Substitutions in a minibinder against a DUF1033 family protein

The target is a DUF1033 family protein from Carnobacteriaceae.

Target sequence: MYQIFFTEGEYEPWWFFEDWQSLIIKKIDYPDLNDAKIAYREFTQELANQYPYQKEKEPYLAAYWCEEEMVYCESCEDDIQLFHGVMLLKDEKVLE

Starting binder sequence: SLYKKIQNIFKSIHLSIQKLKNFFKKKFKETGPFLREIADKILNFLEDELEKEFNRFKIEMAKETGDEDLLRLAKSSLQ

Predicted complex (target, then binder):
Amino acid sequence: MYQIFFTEGEYEPWWFFEDWQSLIIKKIDYPDLNDAKIAYREFTQELANQYPYQKEKEPYLAAYWCEEEMVYCESCEDDIQLFHGVMLLKDEKVLE
Amino acid sequence: SLYKKIQNIFKSIHLSIQKLKNFFKKKFKETGPFLREIADKILNFLEDELEKEFNRFKIEMAKETGDEDLLRLAKSSLQ
């Protein structure tokens, strides 16, 4: 099963720090990989139109942000950059 | 576990870099845009190096545990 995960939080999703699943705000399941790839492209294109800053990692990992959106970082005791992430995963693992 | 402890160190450093980026954004927004640009370049460079070292660490852990997905991700990120 392929999934597209949308994340929001303190770091870009590709770090996969221990608590990365806590950043997930939405999941969409795709039984077919080609459908998932098309959807990923459409979702990332929409975010790229909405946000001035972006970074992508192969395969199918992306982050988008703007300077105005912040999130409170408890360990920092301050607000830091909020990142909007998109990942295409297979069984919660990075594709080949 | 050792993996979790080292991962948390990398996360803490990453968060510290983000906090510094925010500090310089606030500090230099009105009075020092050139200095903010330099600080951002330095902090982005440090973040890139941190990511590279974290991926190298992941490769060593993936080899030890046989985690092929972690190995693939970490190697891809170093290229």

All structures and binding outcomes here are computer predictions, not laboratory measurements.

1. Problem: The starting binder is the first template, the design to beat. What does S76I, in its third helix, do? Solution: The candidate is expected to be a stronger binder. Serine only grazes target E58 and P59, whereas isoleucine lies against target W14, F16, K57, L61 and V94. The larger side chain probably helps by covering a mostly nonpolar surface beyond serine's reach. S76I is carried forward.

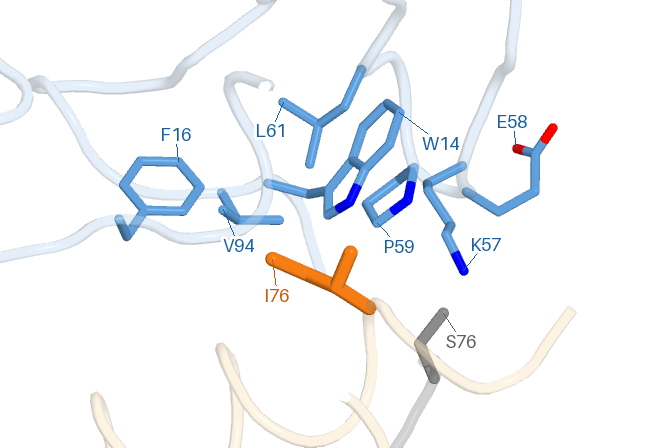
S76I is shown near target W14, F16, K57, L61 and V94, with the old side chain gray, the new one orange and target residues blue. Each close-up shows one of several predicted models, with close polar atoms joined by dashes; the description keeps to bonds found in a majority of the models.

2. Problem: How does H14Y, in the binder's first helix, compare with the template? Solution: Stronger binding is predicted. Histidine hydrogen-bonds to target E12 and rests against target W15 and F17. Tyrosine keeps these contacts and adds target Y11, suggesting that its longer aromatic side chain fills this cluster of rings better while still offering a hydrogen bond. H14Y joins the template.

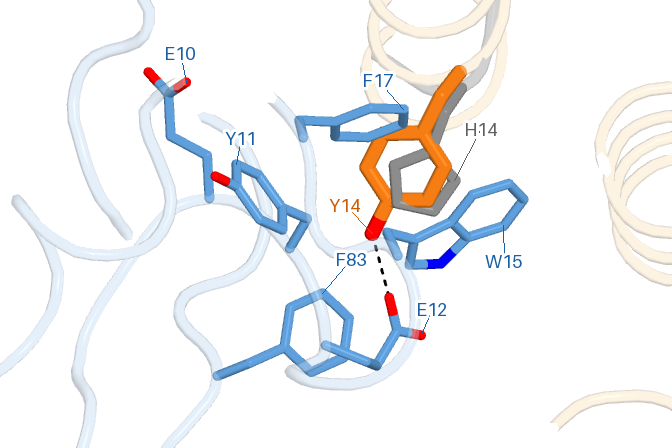
H14Y is shown among target Y11, E12, W15 and F17.

3. Problem: What follows from pairing N22F in the first helix with R36Y in the second? Solution: Predicted binding stays about the same. At binder position 22, phenylalanine trades a hydrogen bond to the target D79 backbone for packing against D79 and I80, keeping contact with target M70. Position 36 loses its salt bridge to target E67, while binder K29 forms one. Gains and losses may cancel, and neither substitution is kept.

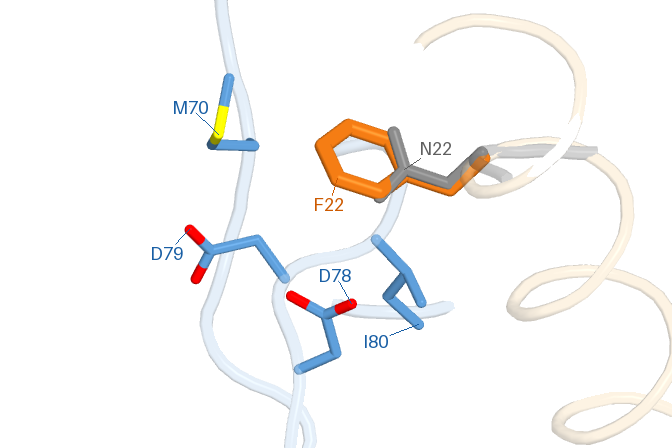
N22F is shown beside target M70, D78, D79 and I80.

4. Problem: Does L50I, in the second helix, alter the prediction? Solution: The candidate is expected to bind about as well as the template. Leucine touches target W15, while isoleucine, which branches nearer the backbone, makes no lasting target contact. This contact alone therefore seems to contribute little. The template keeps leucine.

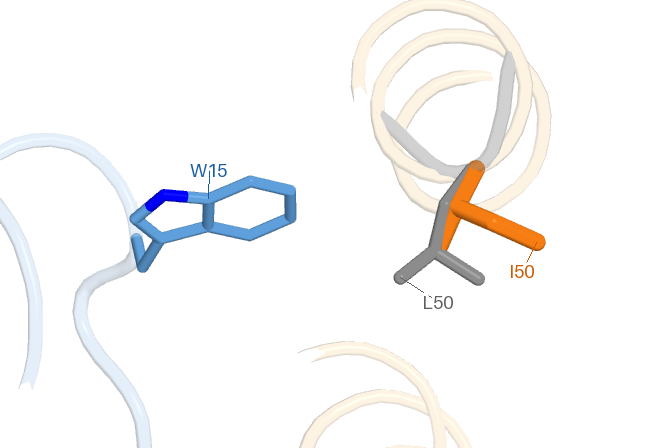
L50I is shown next to target W15.

5. Problem: What is the effect of Y14R in the first helix? Solution: A weaker binder is expected. Arginine still touches target Y11, W15 and F17, and makes a salt bridge to target E12 where tyrosine makes a hydrogen bond. However, binder E47 and L50 lose contact with target W15. A tyrosine ring apparently suits these aromatic neighbours better than a flexible, charged chain, even with an acid nearby. Tyrosine stays.

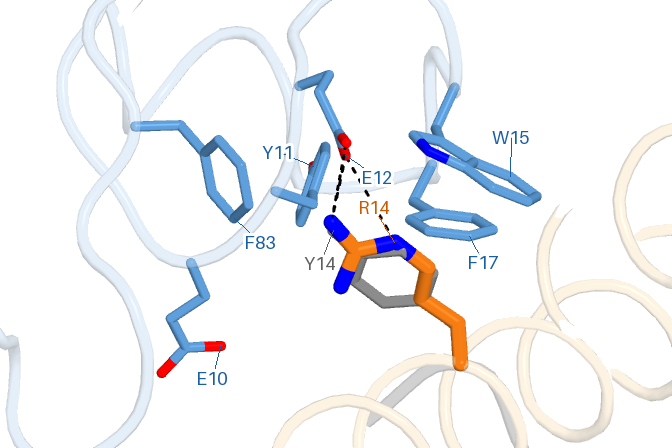
Y14R is shown among target Y11, E12, W15 and F17.

6. Problem: How does a candidate with Q7N and K25R, both in the first helix, fare? Solution: It is expected to be a weaker binder. The shorter asparagine keeps a hydrogen bond to the target E18 backbone but loses the one to target F16. Arginine still touches target E67, without lysine's hydrogen bond to its backbone. Binder K4 also loses its salt bridge to target E18. Neither substitution can be blamed alone, and both are dropped.

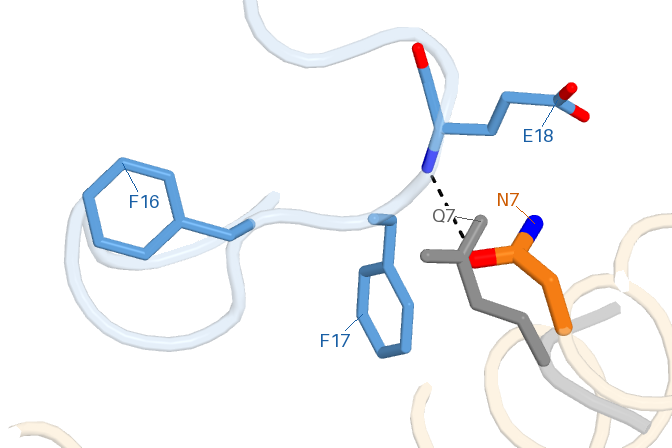
Q7N is shown beside target F16, F17 and E18.

7. Problem: What happens when E51Q removes a charge from the second helix? Solution: Little change in binding is predicted. Glutamate's salt bridge to target K57 gives way to a hydrogen bond and packing with the same lysine, and contact with target W15 persists. A neutral polar group of similar size seems an adequate stand-in. The template retains glutamate.

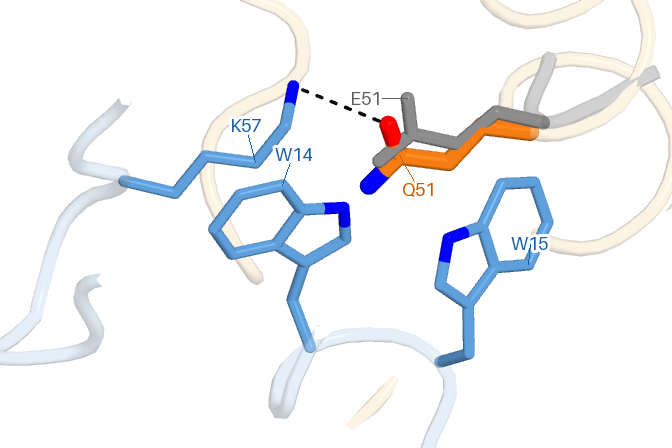
E51Q is shown with target W14, W15 and K57.

8. Problem: What happens when Q7E adds a charge to the first helix? Solution: The candidate is expected to be a comparable binder. Like glutamine, glutamate lies against target F17 and E18 and hydrogen-bonds to the E18 backbone. It loses the bond to the target F16 backbone and brings a like charge near E18, yet these changes appear to cost little. The substitution is not adopted.

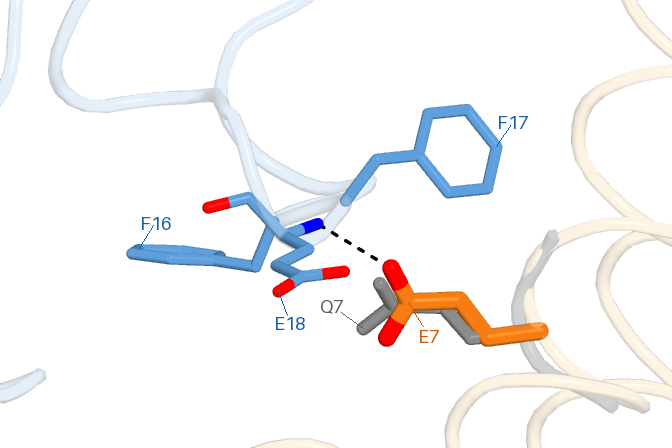
Q7E is shown beside target F16, F17 and E18.

9. Problem: Where does K25I, in the first helix, leave the binder? Solution: Its predicted strength is roughly unchanged. Lysine leans on target E67 and hydrogen-bonds to its backbone, whereas isoleucine scarcely reaches it and has no side-chain donor. That interaction appears dispensable by itself. The template stays as it is.

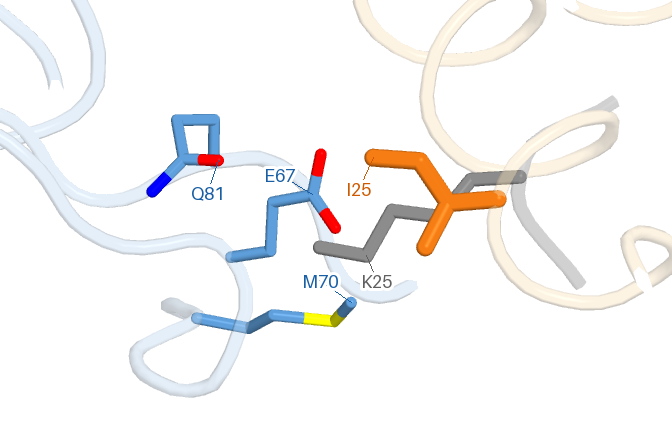
K25I is shown near target E67, M70 and Q81.

10. Problem: What does L15W do in the first helix? Solution: It yields what is expected to be a weaker binder. Leucine touches target C73, and tryptophan extends this to target S75 and C76. Elsewhere some contacts form, but others go, including binder K26's salt bridge to target D78 and binder Q7's hydrogen bond to the target F16 backbone. The bulky ring may shift how the binder sits, though the contacts do not settle the cause. Leucine remains.

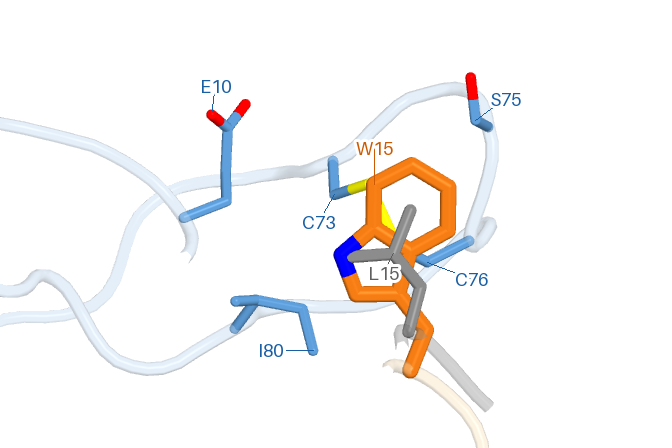
L15W is shown beside target C73, S75 and C76.

11. Problem: How do R72A and I76A, together in the third helix, affect the design? Solution: Binding is predicted to weaken. Position 72 gives up its contacts with target V94 and E96. Position 76 goes from packing against target F16, K57, L61 and V94 to merely brushing target E58, P59 and V94. Alanines are probably too short to cover this surface, although the pair does not reveal each one's share. Neither is kept.

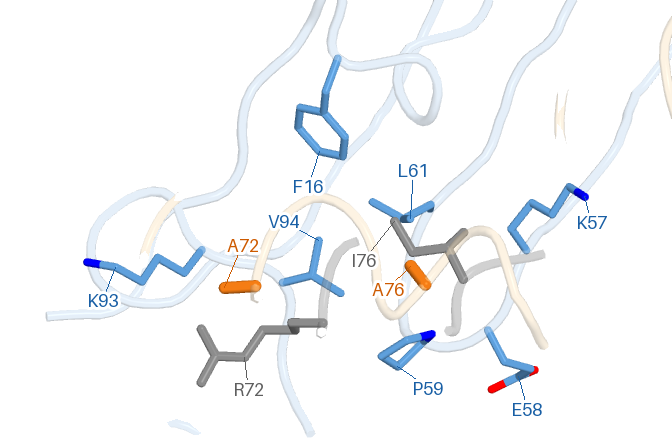
I76A and R72A are shown with target F16, K57, L61, K93 and V94.

12. Problem: What comes of combining L73Q and S77L in the third helix? Solution: This candidate is expected to be a stronger binder. Glutamine gives up leucine's contact with target F16 to touch target V94 and hydrogen-bond to its backbone. At position 77, where serine hardly reaches target K57, leucine settles against target F16, K57 and V94, and its backbone hydrogen-bonds to K57. Binder I76 meanwhile leaves target F16 and meets P59. Burying the new leucine plausibly helps, but the gain belongs to the pair, and both enter the template.

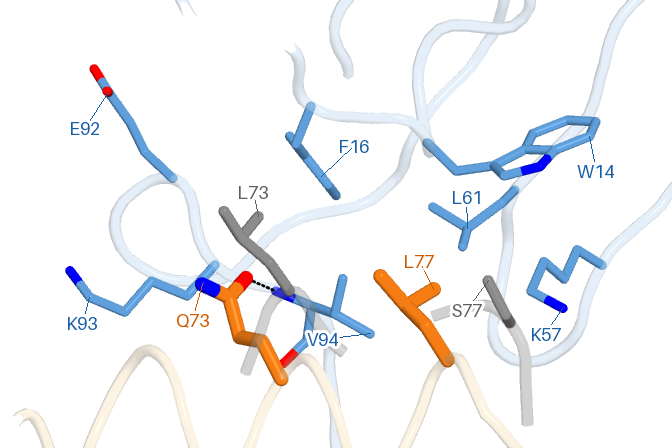
S77L and L73Q are shown near target F16, K57 and V94, with the old binder laid onto the new pose.

13. Problem: What does reversing a third-helix charge with R72D do? Solution: The prediction is for about equal binding. Arginine touches target E96, forms a salt bridge with it and hydrogen-bonds to the target V94 backbone. Aspartate holds no consistent target contact, so these interactions seem to add little in this template, perhaps because water competes for such polar groups. Arginine is retained.

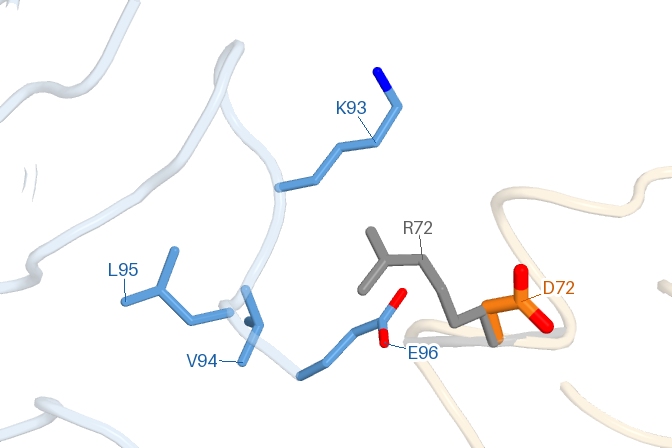
R72D is shown beside target K93, V94, L95 and E96.

14. Problem: How does F10Y, in the first helix, compare? Solution: A binder of similar strength is expected. Both rings only skim target F17, and the added hydroxyl finds no target partner. The position probably lies too far toward the edge of the interface for this small change to matter. Phenylalanine stays.

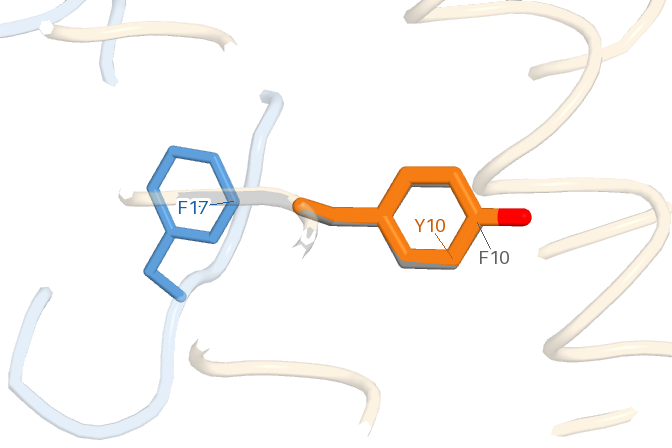
F10Y is shown next to target F17.

15. Problem: What results from K11N in the first helix together with L77I in the third? Solution: The pair is expected to make a weaker binder. Asparagine keeps contact with target F17 but loses lysine's packing against target Y11 and its salt bridge to target D19. Isoleucine only grazes target K57, losing leucine's hold on target F16 and V94 and the backbone hydrogen bond to K57. Shorter reach at 11, different branching at 77 or both could be responsible. Neither is carried forward.

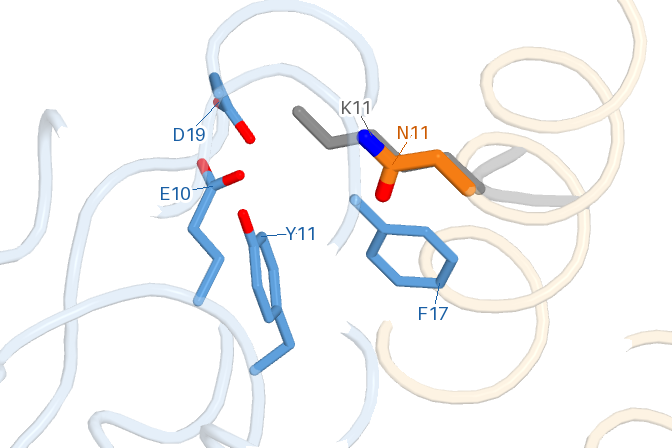
K11N is shown with target E10, Y11, F17 and D19.

16. Problem: How does the binder respond to K25R in the first helix plus I76R in the third? Solution: Predicted binding is about level with the template. Binder R25 still touches target E67 but hydrogen-bonds to target Q81 instead. Position 76 exchanges target E96 for E58 while staying against target P59. With binder L77 now covering target F16 and V94, position 76 may have room for a long, charged side chain. The template is unchanged.

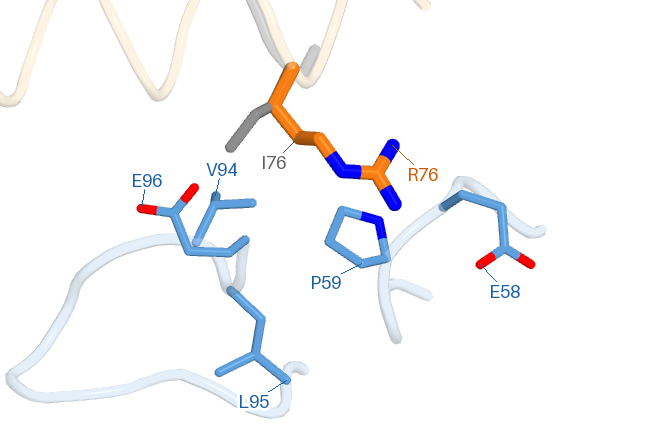
I76R is shown near target E58, P59 and E96.

17. Problem: What do L50V and F54W do together in the second helix? Solution: The candidate is expected to be neither clearly stronger nor clearly weaker. Valine keeps leucine's contact with target W15. Tryptophan, like phenylalanine, lies against target W15 and F17, and it adds a hydrogen bond to the W15 backbone. Losses elsewhere, including binder Y14's contact with target F17, may offset that bond. Neither substitution is adopted.

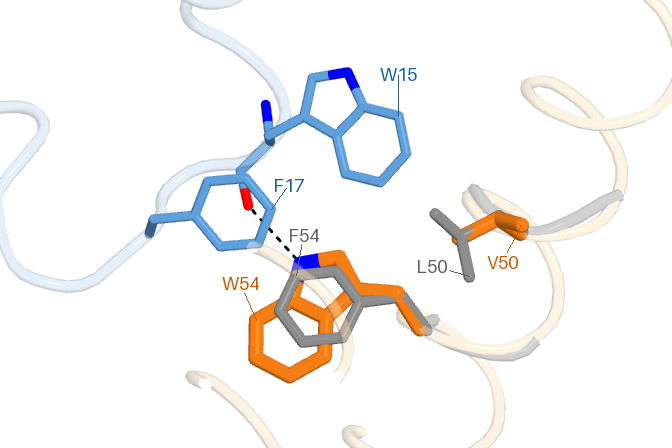
F54W and L50V are shown beside target W15 and F17.

18. Problem: What is the outcome of R72K in the third helix? Solution: Essentially the same binding is predicted. Lysine preserves the salt bridge to target E96 but loses arginine's packing there and its hydrogen bond to the target V94 backbone. As with R72D, this suggests that the template depends little on position 72. Arginine stays.

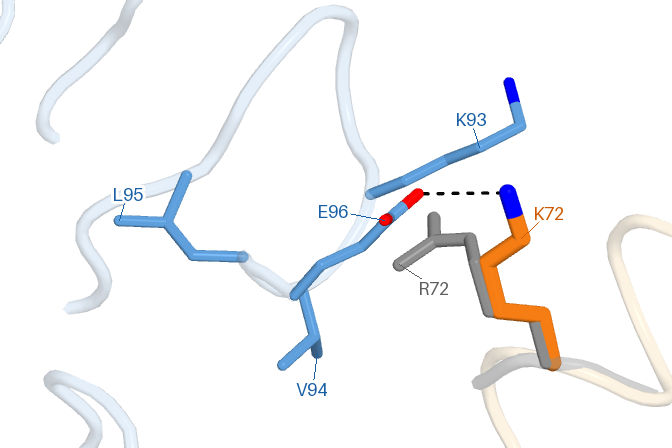
R72K is shown beside target K93, V94, L95 and E96.

19. Problem: How does L77F, in the third helix, fare? Solution: The result is expected to be a weaker binder. Leucine nestles against target F16, K57 and V94, whereas phenylalanine makes only glancing contact with K57 and loses the backbone hydrogen bond to it. Binder Q73's hydrogen bond to target V94 and binder D69's salt bridge to target K93 also disappear. The rigid ring probably fits poorly where leucine sits, so shape seems to matter as well as nonpolar character. Leucine is kept.

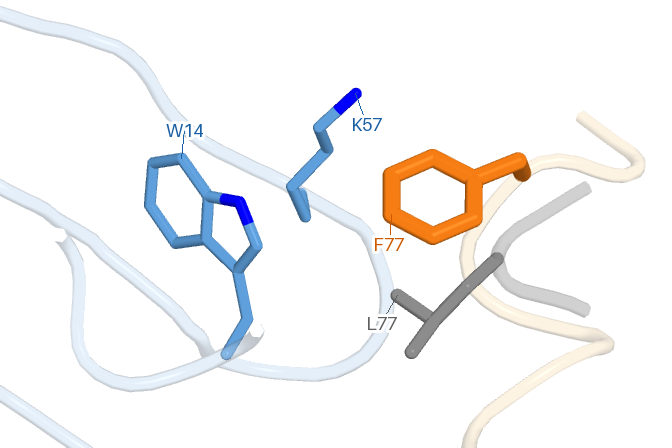
L77F is shown near target W14 and K57, with the old binder laid onto the new pose.

The best design overall is candidate 12, which carries H14Y, L73Q, S76I and S77L and is expected to be a far stronger binder than the starting design.

Final sequence: SLYKKIQNIFKSIYLSIQKLKNFFKKKFKETGPFLREIADKILNFLEDELEKEFNRFKIEMAKETGDEDLLRQAKILLQ

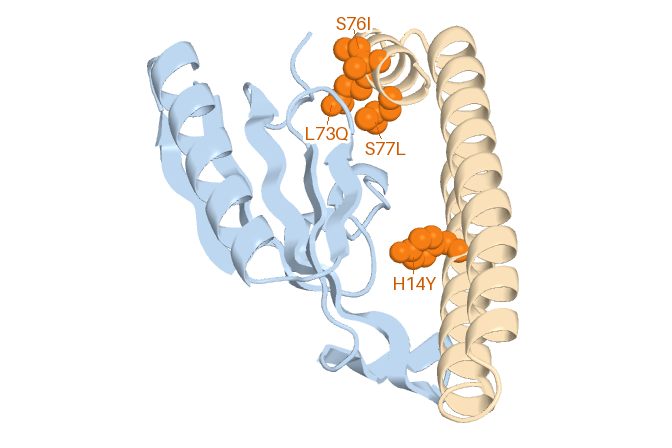
The final complex is shown with the target pale blue, the binder pale orange and the side chains that differ from the start as orange spheres.

The predictions favor a binder that fits closely against two largely nonpolar areas of this target. The first is the aromatic cluster of target Y11, W15 and F17. Here binder position 14 does better with tyrosine than with histidine or arginine, combining ring packing with a hydrogen bond to target E12. Binder Q7, K11, E51 and F54 also touch this cluster, and glutamine and glutamate serve about equally at 7 and 51.

The second area is formed by target F16, K57 and V94. The predictions favor leucine at binder position 77, accompanied by glutamine at 73, whose separate contribution is untested. Isoleucine is preferred to serine at 76, though arginine is tolerated there alongside K25R once L77 is present. Binder positions 10, 25, 50 and 72 accept the single substitutions tried with little predicted effect, so a modelled contact is not always an important one.

The substitutions to avoid, on these predictions, are Y14R, L15W and L77F, along with the pairs Q7N with K25R, R72A with I76A, and K11N with L77I. Matching the shape of the target's nonpolar surfaces appears to count for more than adding bulk or salt bridges.